The starting design is an antibody Fv set against a phage tail assembly chaperone protein (annotated "E, or 41 or 14") from Moraxella cuniculi DSM 21768, possibly a single domain of it. No experiment stands behind the structures or binding outcomes that follow; all are computed predictions.

Target sequence: MSKFTRDTLLKAIAKPAKPKQVTVGDQSFYIRKISVKEQSELAKLNDGKDADVFQGVANLALVGLSDEDGNQLLTTDDLDAVLQMPVEMLFGLADQINHFNGFNKTVETAEKN

Starting design: VH: EVQLLESGGDLIQPGGSLRLSCAASGVTFNLFSMSWVRQAPGKGLEWVSIISMSGSTYYADSVKGRFTISRDNSKNTLYLQMHSLRAEDTAVYYCARNDYFGSMDVWGKGTTVTVSS VL: DIVMTQSPSFLSASVGDRVTITCRASQGILRLLAWYQQKPGKAPKLLIQAASSLQSGVPSRFSGSGSGTEFTLTISSLQPEDFATYYCQQSYKYPLTFGQGTKVEIK

The predicted pose of the binder on its target:
Amino acid sequence: MSKFTRDTLLKAIAKPAKPKQVTVGDQSFYIRKISVKEQSELAKLNDGKDADVFQGVANLALVGLSDEDGNQLLTTDDLDAVLQMPVEMLFGLADQINHFNGFNKTVETAEKN
Amino acid sequence: EVQLLESGGDLIQPGGSLRLSCAASGVTFNLFSMSWVRQAPGKGLEWVSIISMSGSTYYADSVKGRFTISRDNSKNTLYLQMHSLRAEDTAVYYCARNDYFGSMDVWGKGTTVTVSS
Amino acid sequence: DIVMTQSPSFLSASVGDRVTITCRASQGILRLLAWYQQKPGKAPKLLIQAASSLQSGVPSRFSGSGSGTEFTLTISSLQPEDFATYYCQQSYKYPLTFGQGTKVEIK
Repeated sequence: MSKFTRDTLLKAIAKPAKPKQVTVGDQSFYIRKISVKEQSELAKLNDGKDADVFQGVANLALVGLSDEDGNQLLTTDDLDAVLQMPVEMLFGLADQINHFNGFNKTVETAEKN
Repeated sequence: EVQLLESGGDLIQPGGSLRLSCAASGVTFNLFSMSWVRQAPGKGLEWVSIISMSGSTYYADSVKGRFTISRDNSKNTLYLQMHSLRAEDTAVYYCARNDYFGSMDVWGKGTTVTVSS
Repeated sequence: DIVMTQSPSFLSASVGDRVTITCRASQGILRLLAWYQQKPGKAPKLLIQAASSLQSGVPSRFSGSGSGTEFTLTISSLQPEDFATYYCQQSYKYPLTFGQGTKVEIK
């Protein structure tokens, strides 16, 4: 059992969380946990265009889609491709990412076991 | 675990001014848009205003030019500055956090504004 | 402005009933529709986002469906705690707008 050190902690927290495989419609995707840094980047992505909620949904998919190793799959250069997805698929993916990351938690939810 | 608590509601005369505050507790206040929503006695919900993470603002036509929404991310606080108040502004005012779908997933308890002579 | 019209405005039902509330948007809003429950003297509570996605902690008897202009909220077996007013809300375009509400009362 290795001792807890700064280096072992930093290696542990740098390791990507295990992605989750989801099915939306008849297609499979991997989705990922979004780090604190990436949440900050997502806020910046959502910032430049006033209140375009649909683009905000697309940006959530951009950040949250994963390869099978937990690394981010897409970049902002892929936004147009994401916007061409069927509505049901894009919203399904965004919803799964939202739930996997716990972004839909509330005070009342936090009080449950 | 986000909690929202409004304050500043009061009884005020028409033409008066009032500033509402909404204190947020939680780790990510600055990562979400925030709204004010009001409800007149016995009436439905009316969206009043939203402010984005960067400070871009939008208003319902009924309050445009009279109300100003703002946020102070360092204090995790949302504000609604109200001027030229009218009787029809009488309502419970809620602050709410907007999620990525534009839904309001966290609501405060509300603060009551009464505008009467 | 996008007008959200709920039907019915009032509904009387018994415990155990299946309840359906409809919400119609005056233009297409994709799936950018939320449902809220509000009890007297309380703040609204988000039940469903993105037309059909149930919030954490909301009982599975609640469900939502629809896309474009027509949406439904269904309560499969009404419980005593479900007597409340329900609102739909679109987030496709500013100003954000709510339906007029549907009050569900005990028969």

Numbering runs sequentially along each chain. Antibody residues are marked VH or VL, and unmarked residues belong to the target.

The Fv sits on a largely helical surface. In CDR-H3, VH Tyr100 lies against Leu42, Leu60 and Phe103, and VH Phe101 against Val57, Phe91, Ala94 and Asn98. CDR-L1 covers the neighbouring nonpolar patch of Val53, Phe54, Val87 and Phe91. On one flank CDR-H2 hydrogen-bonds to Asp47, and on the other CDR-L2 hydrogen-bonds to Asp95, His99 and Asn104.

Each design is made from the best so far, called the parent, and compared with it.

## Design 1: VL position 31

With VL Arg31Ile, predicted binding suffers badly. In the parent, this CDR-L1 arginine rests against Val87 and Phe91, whereas the variant cannot be placed on the target with confidence. Isoleucine might seem a natural partner for nonpolar residues, but it is shorter, branched near the backbone and uncharged. The site may need the reach of a flexible chain, its positive tip, or both.

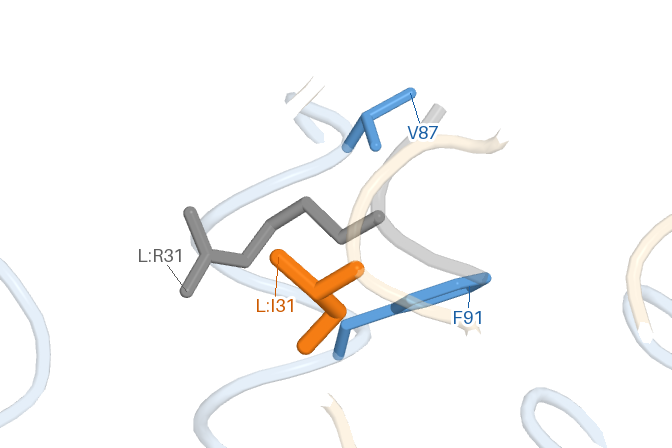
VL Arg31Ile beside Val87 and Phe91, with the old side chain in gray, the new one in orange and target residues in blue. These views use one predicted model apiece and draw its polar contacts as dashes; some don't hold up in repeat predictions, and the text doesn't count them.

## Design 2: VL position 53

One would expect the VL Ser53Asn variant to bind far more weakly than the parent. The CDR-L2 serine hydrogen-bonds to Asp95, and no reliable binding mode emerges once it is replaced. Asparagine can also donate a hydrogen bond, so the likely difficulty is geometric: its larger amide may not fit where a hydroxyl does.

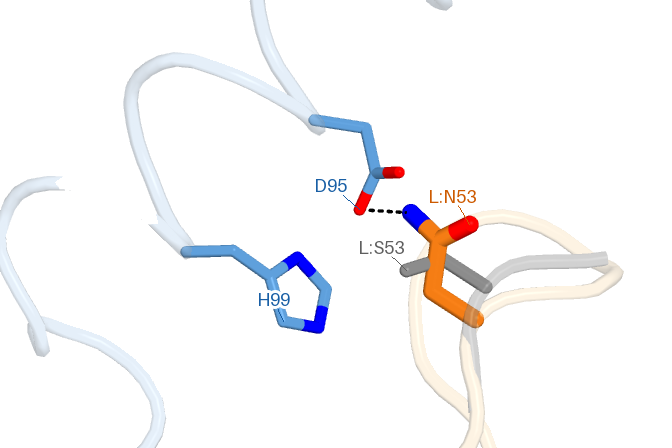
VL Ser53Asn near Asp95 and His99.

## Design 3: VH position 102

With VH Gly102Phe, the antibody's modelled hold on the target loosens sharply. The glycine only grazes Val53, and the variant has no well-defined placement. A light contact need not mean spare room. The ring may crowd the interface, or CDR-H3 may rely on backbone angles that glycine adopts easily.

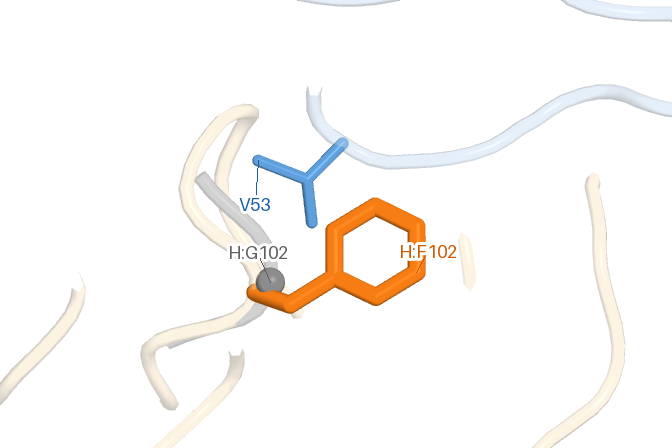
VH Gly102Phe next to Val53.

## Design 4: CDR-H3, CDR-L1 and CDR-L2

VH Asp105His + VL Arg31Ile + VL Ser56His is expected to weaken binding greatly. In the parent, VH Asp105 brushes Phe103, VL Arg31 meets Val87 and Phe91, and VL Ser56 lies against Thr109. The variant's position is too uncertain to assign new contacts. Since VL Arg31Ile is very damaging alone, this design says little about either histidine.

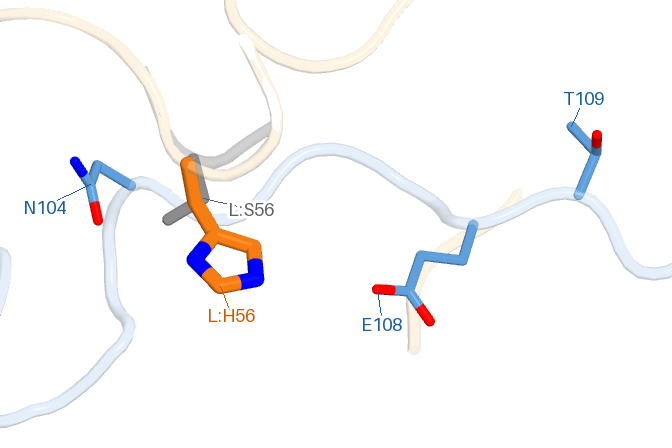
VL Ser56His near Asn104, Glu108 and Thr109.

## Design 5: VH 58 with VL 32 and 94

For VH Tyr58Asp + VL Leu32Glu + VL Tyr94Arg, computed binding falls steeply, and no convincing complex forms. Both tyrosines originally lean on Ala51, while VL Leu32 covers Val53 and Phe91. All three replacements put charge where uncharged side chains met nonpolar surface. Burying glutamate against Phe91 would plausibly be costly, though the edits cannot be judged separately.

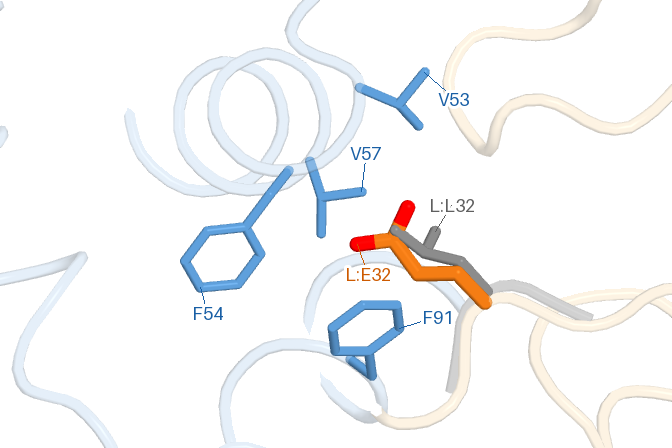
VL Leu32Glu, laid onto the parent's pose, among Val53, Phe54, Val57 and Phe91.

## Design 6: CDR-H1, CDR-H3 and CDR-L3

The VH Leu31Val + VH Phe101Ser + VL Ser91Tyr variant should, by prediction, bind much more weakly than the parent. VH Leu31 originally meets Gln39 and Ser40, and VL Ser91 just reaches Val53. Losing the VH Phe101 ring is the obvious suspect, because serine cannot span the surface from Val57 to Asn98. The added tyrosine could also crowd Val53, and without a dependable model of the complex neither explanation can be singled out.

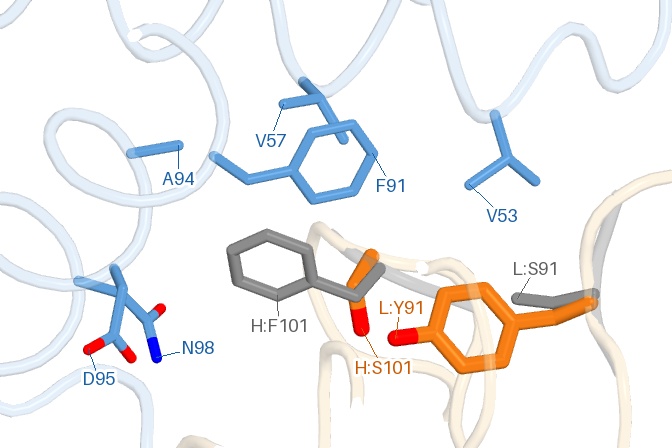
VH Phe101Ser and VL Ser91Tyr, laid onto the parent's pose, with Val53, Val57, Phe91, Ala94, Asp95 and Asn98.

## Design 7: VH 58 with VL 32 and 94 again

With VH Tyr58Asp + VL Leu32Val + VL Tyr94Glu, the predicted grip becomes far looser, and the Fv finds no clear seat. Valine keeps VL 32 nonpolar but shortens its reach toward Val53 and Phe91. The tyrosines at Ala51 give way to acids, which nearby Asp47 and Asp52 might repel. Designs 5 and 7 share VH Tyr58Asp, making it a possible common cause, although it is never tested alone.

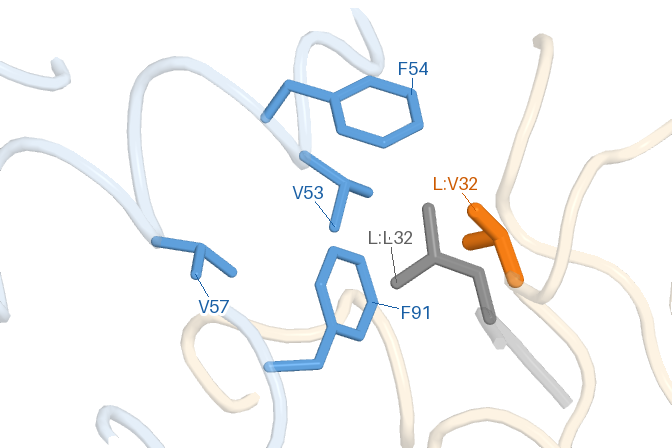
VL Leu32Val among Val53, Phe54, Val57 and Phe91.

## Design 8: VL position 30

VL Leu30Gly is expected to weaken binding. Leucine lies against Phe54, while glycine makes no lasting contact with the target. The hydrogen bond from VL Gln55 to the Asn104 backbone also disappears, suggesting that removing this nonpolar support shifts the Fv more widely.

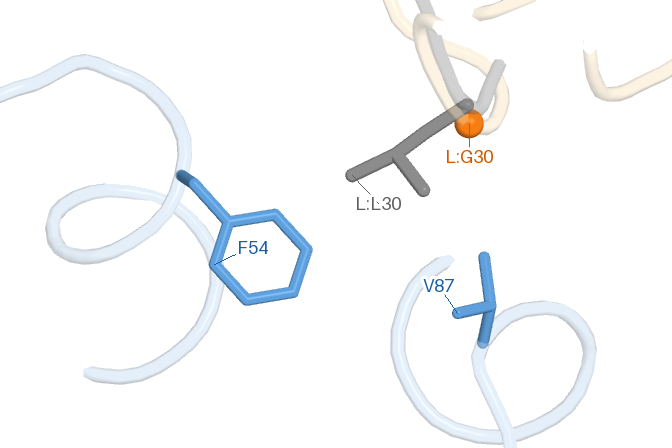
VL Leu30Gly beside Phe54 and Val87.

## Design 9: VL position 50

As for VL Ala50Phe, modelled binding suffers severely. The CDR-L2 alanine makes only glancing contact with Phe91, and the variant yields no trustworthy arrangement. Two aromatic rings can pair well, but probably only a small side chain fits this close to the helix.

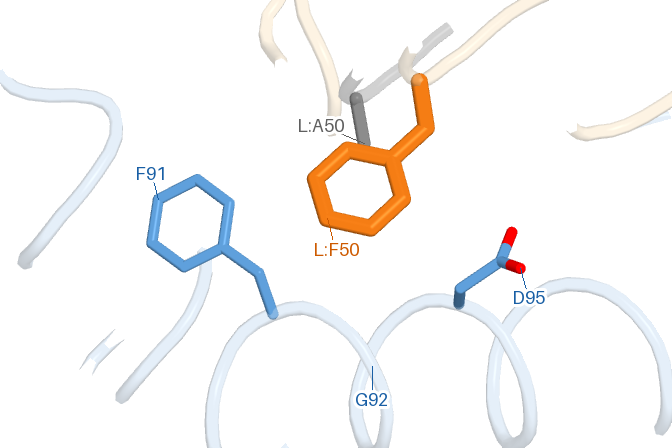
VL Ala50Phe facing Phe91, Gly92 and Asp95.

## Design 10: CDR-H2 and CDR-L1

One would expect VH Ser52Arg + VH Tyr58Lys + VL Arg31Lys to bind more tightly than the parent. VH Ser52 merely skims Asp47, whereas arginine lies against Ala51 and hydrogen-bonds to its backbone. VH Lys58 gives up most of the tyrosine's contact with Ala51. VL Lys31 still rests on Val87 and Phe91, consistent with a preference there for a long, basic side chain.

Added positive charge may suit the acidic surroundings of CDR-H2, but no single edit can take the credit. All three are carried forward.

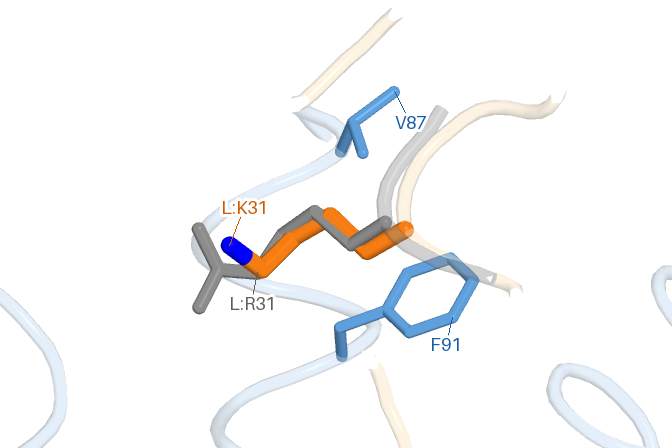
VL Arg31Lys against Val87 and Phe91.

## Design 11: VH position 54

With VH Ser54Ala, the computed hold tightens. The serine hydroxyl's hydrogen bond to Asp47 is lost, but alanine keeps both the backbone hydrogen bond and the close contact with that residue. VH Gly55 adds its own backbone bond to Asp47, and VH Tyr100 gains contact with Leu60 relative to the parent. The loop seems to settle better around the aspartate without the hydroxyl. This design becomes the parent.

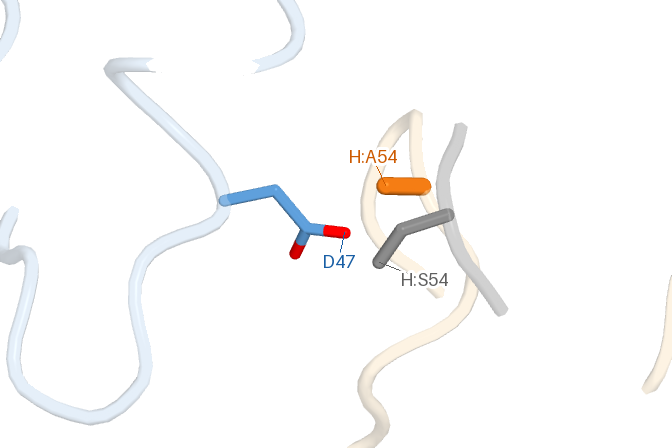
VH Ser54Ala beside Asp47.

## Design 12: VH position 30

VH Asn30Ser is expected to leave binding about as it is. Neither side chain makes a persistent contact with the target, so exchanging one small polar residue for another plausibly matters little. The parent is retained.

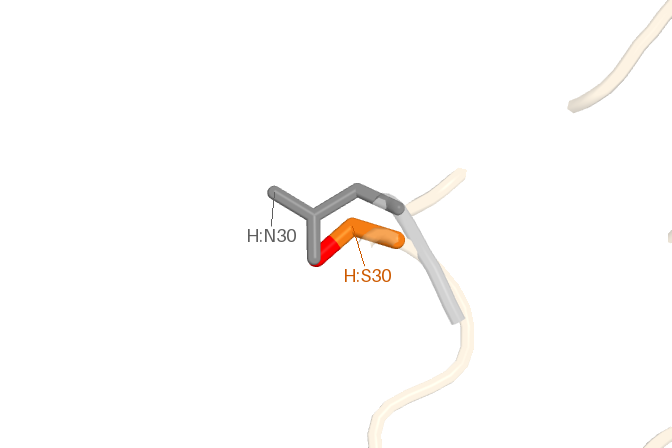
VH Asn30Ser, with no target residue close enough to be drawn.

## Design 13: VL position 49

On making VL Gln49Leu, predicted binding improves. This framework glutamine lightly touches Asp95, Asn98 and Asn104, and leucine just grazes Asn98. The contacts do not explain the gain, though leucine might spare the cost of partly burying an unpaired amide. The edit is carried forward.

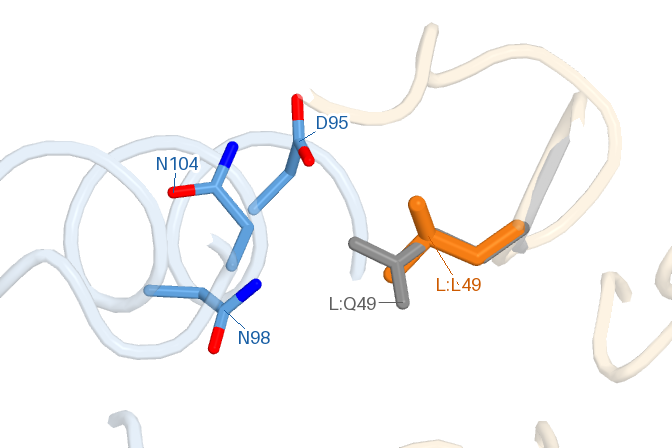
VL Gln49Leu near Asp95, Asn98 and Asn104.

## Design 14: CDR-H1, CDR-H2 and CDR-L3

The VH Leu31Thr + VH Met53Tyr + VL Ser91Phe variant is predicted to bind far more weakly than the parent, with no credible docked position. In the parent, VH Leu31 rests on Gln39, VH Met53 on Ala43 and Asn46, and VL Ser91 lightly on Val53. Threonine shortens the first contact, while rigid rings may overfill the other two sites. As in design 6, a smaller VH 31 accompanies an aromatic VL 91, so their effects remain entangled.

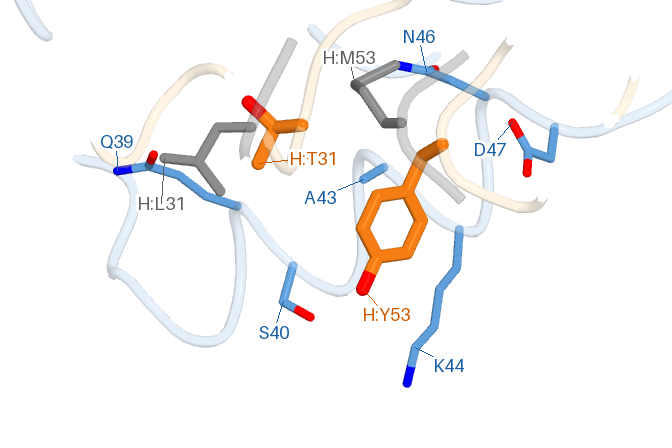
VH Met53Tyr and VH Leu31Thr along Gln39, Ser40, Ala43, Lys44, Asn46 and Asp47.

## Design 15: CDR-H1, CDR-L1 and CDR-L3

With VH Phe32Tyr + VL Leu30Val + VL Leu96Phe, the modelled grip tightens. Neither VH Phe32 nor VL Leu96 engages the target steadily in the parent. Now the tyrosine hydrogen-bonds to the Phe103 backbone, and the phenylalanine reaches Val53. VL Val30 keeps the parent leucine's contacts with Phe54, Val87 and Phe91, so a smaller nonpolar side chain appears adequate where glycine is not.

Elsewhere, VH Arg97 gains a hydrogen bond to the Lys105 backbone, VH Phe101 extends to Asp95, and VL Tyr92 meets Phe54. The gain belongs to the set as a whole, which becomes the parent.

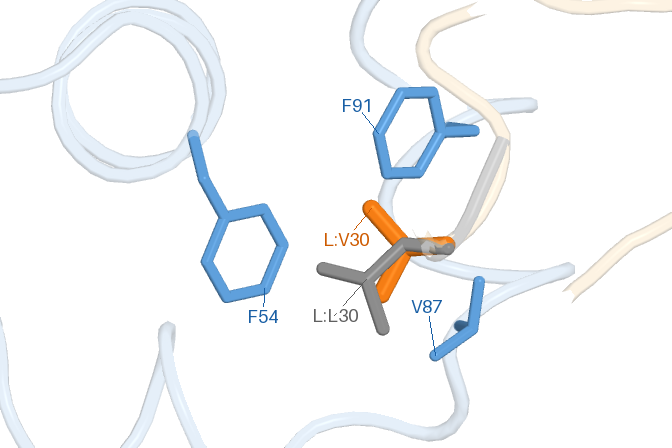
VL Leu30Val against Phe54, Val87 and Phe91.

## Design 16: CDR-H3, CDR-L1 and CDR-L2

VH Tyr100Leu + VL Lys31Ile + VL Gln55Thr is expected to weaken binding greatly. VH Leu100 keeps Leu60 but trades Leu42 and Phe103 for Val57, Ala94 and Asn98, while VH Phe101 loses the latter two. VL Ile31 still touches Val87 and Phe91 but cannot form the salt bridge to Glu88 that lysine makes in this parent, a possible clue to design 1. VL Thr55 loses the glutamine's bond to the Asn104 backbone, and the VH Arg97 bond to Lys105 also goes.

New contacts from VH Tyr32 to Phe103, VH Ser56 to Asp47 and VH Lys58 to the Lys49 backbone evidently do not compensate. The parent stands.

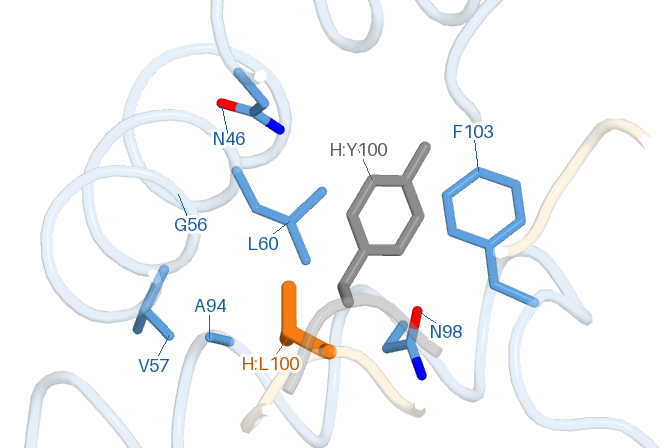
VH Tyr100Leu among Asn46, Gly56, Val57, Leu60, Ala94, Asn98 and Phe103.

## What the target favors

Design 15 is the best overall, with a confidently modelled interface and much stronger predicted binding than the start. It carries VH Phe32Tyr + Ser52Arg + Ser54Ala + Tyr58Lys and VL Leu30Val + Arg31Lys + Gln49Leu + Leu96Phe.

Final design: VH: EVQLLESGGDLIQPGGSLRLSCAASGVTFNLYSMSWVRQAPGKGLEWVSIIRMAGSTKYADSVKGRFTISRDNSKNTLYLQMHSLRAEDTAVYYCARNDYFGSMDVWGKGTTVTVSS VL: DIVMTQSPSFLSASVGDRVTITCRASQGIVKLLAWYQQKPGKAPKLLILAASSLQSGVPSRFSGSGSGTEFTLTISSLQPEDFATYYCQQSYKYPFTFGQGTKVEIK

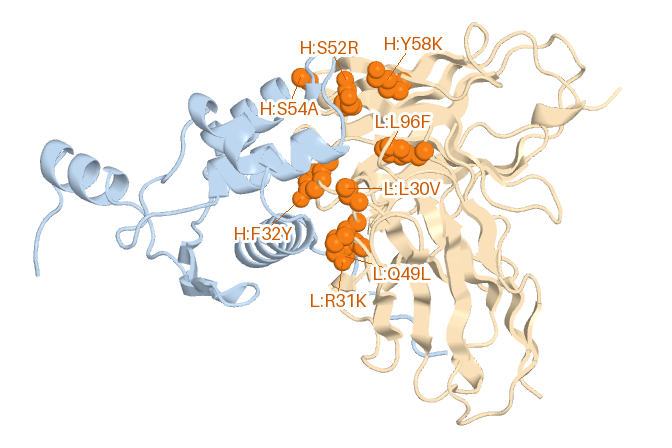
The final complex, with the target in pale blue, the antibody in pale orange and side chains that differ from the start as orange spheres.

The predictions favor a nonpolar centre. Aromatic VH Tyr100 and VH Phe101 cover the surface around Leu42, Val57, Leu60, Phe91 and Phe103. VL Val30, VL Leu32, VL Tyr92 and VL Phe96 together cover Val53, Phe54, Val87 and Phe91.

Around that centre, they favor basic side chains and well-placed hydrogen bonds. VL 31 suits lysine or arginine, long enough to cross Val87 and Phe91 toward Glu88. Asp47 takes a salt bridge from VH Arg52 and backbone hydrogen bonds from VH 54 to 56, with alanine preferred to serine at VH 54. Asp95 pairs with the small hydroxyl of VL Ser53, and leucine is preferred to glutamine at nearby VL 49. The backbone from Phe103 to Lys105 is held by VH Tyr32, VL Gln55 and VH Arg97.

The predictions disfavor phenylalanine at VH 102 or VL 50, isoleucine at VL 31, asparagine at VL 53 and glycine at VL 30. On the weaker evidence of combined edits, they also argue against shrinking the CDR-H3 aromatics, placing a ring at VL 91, or adding acids at VH 58 or VL 32.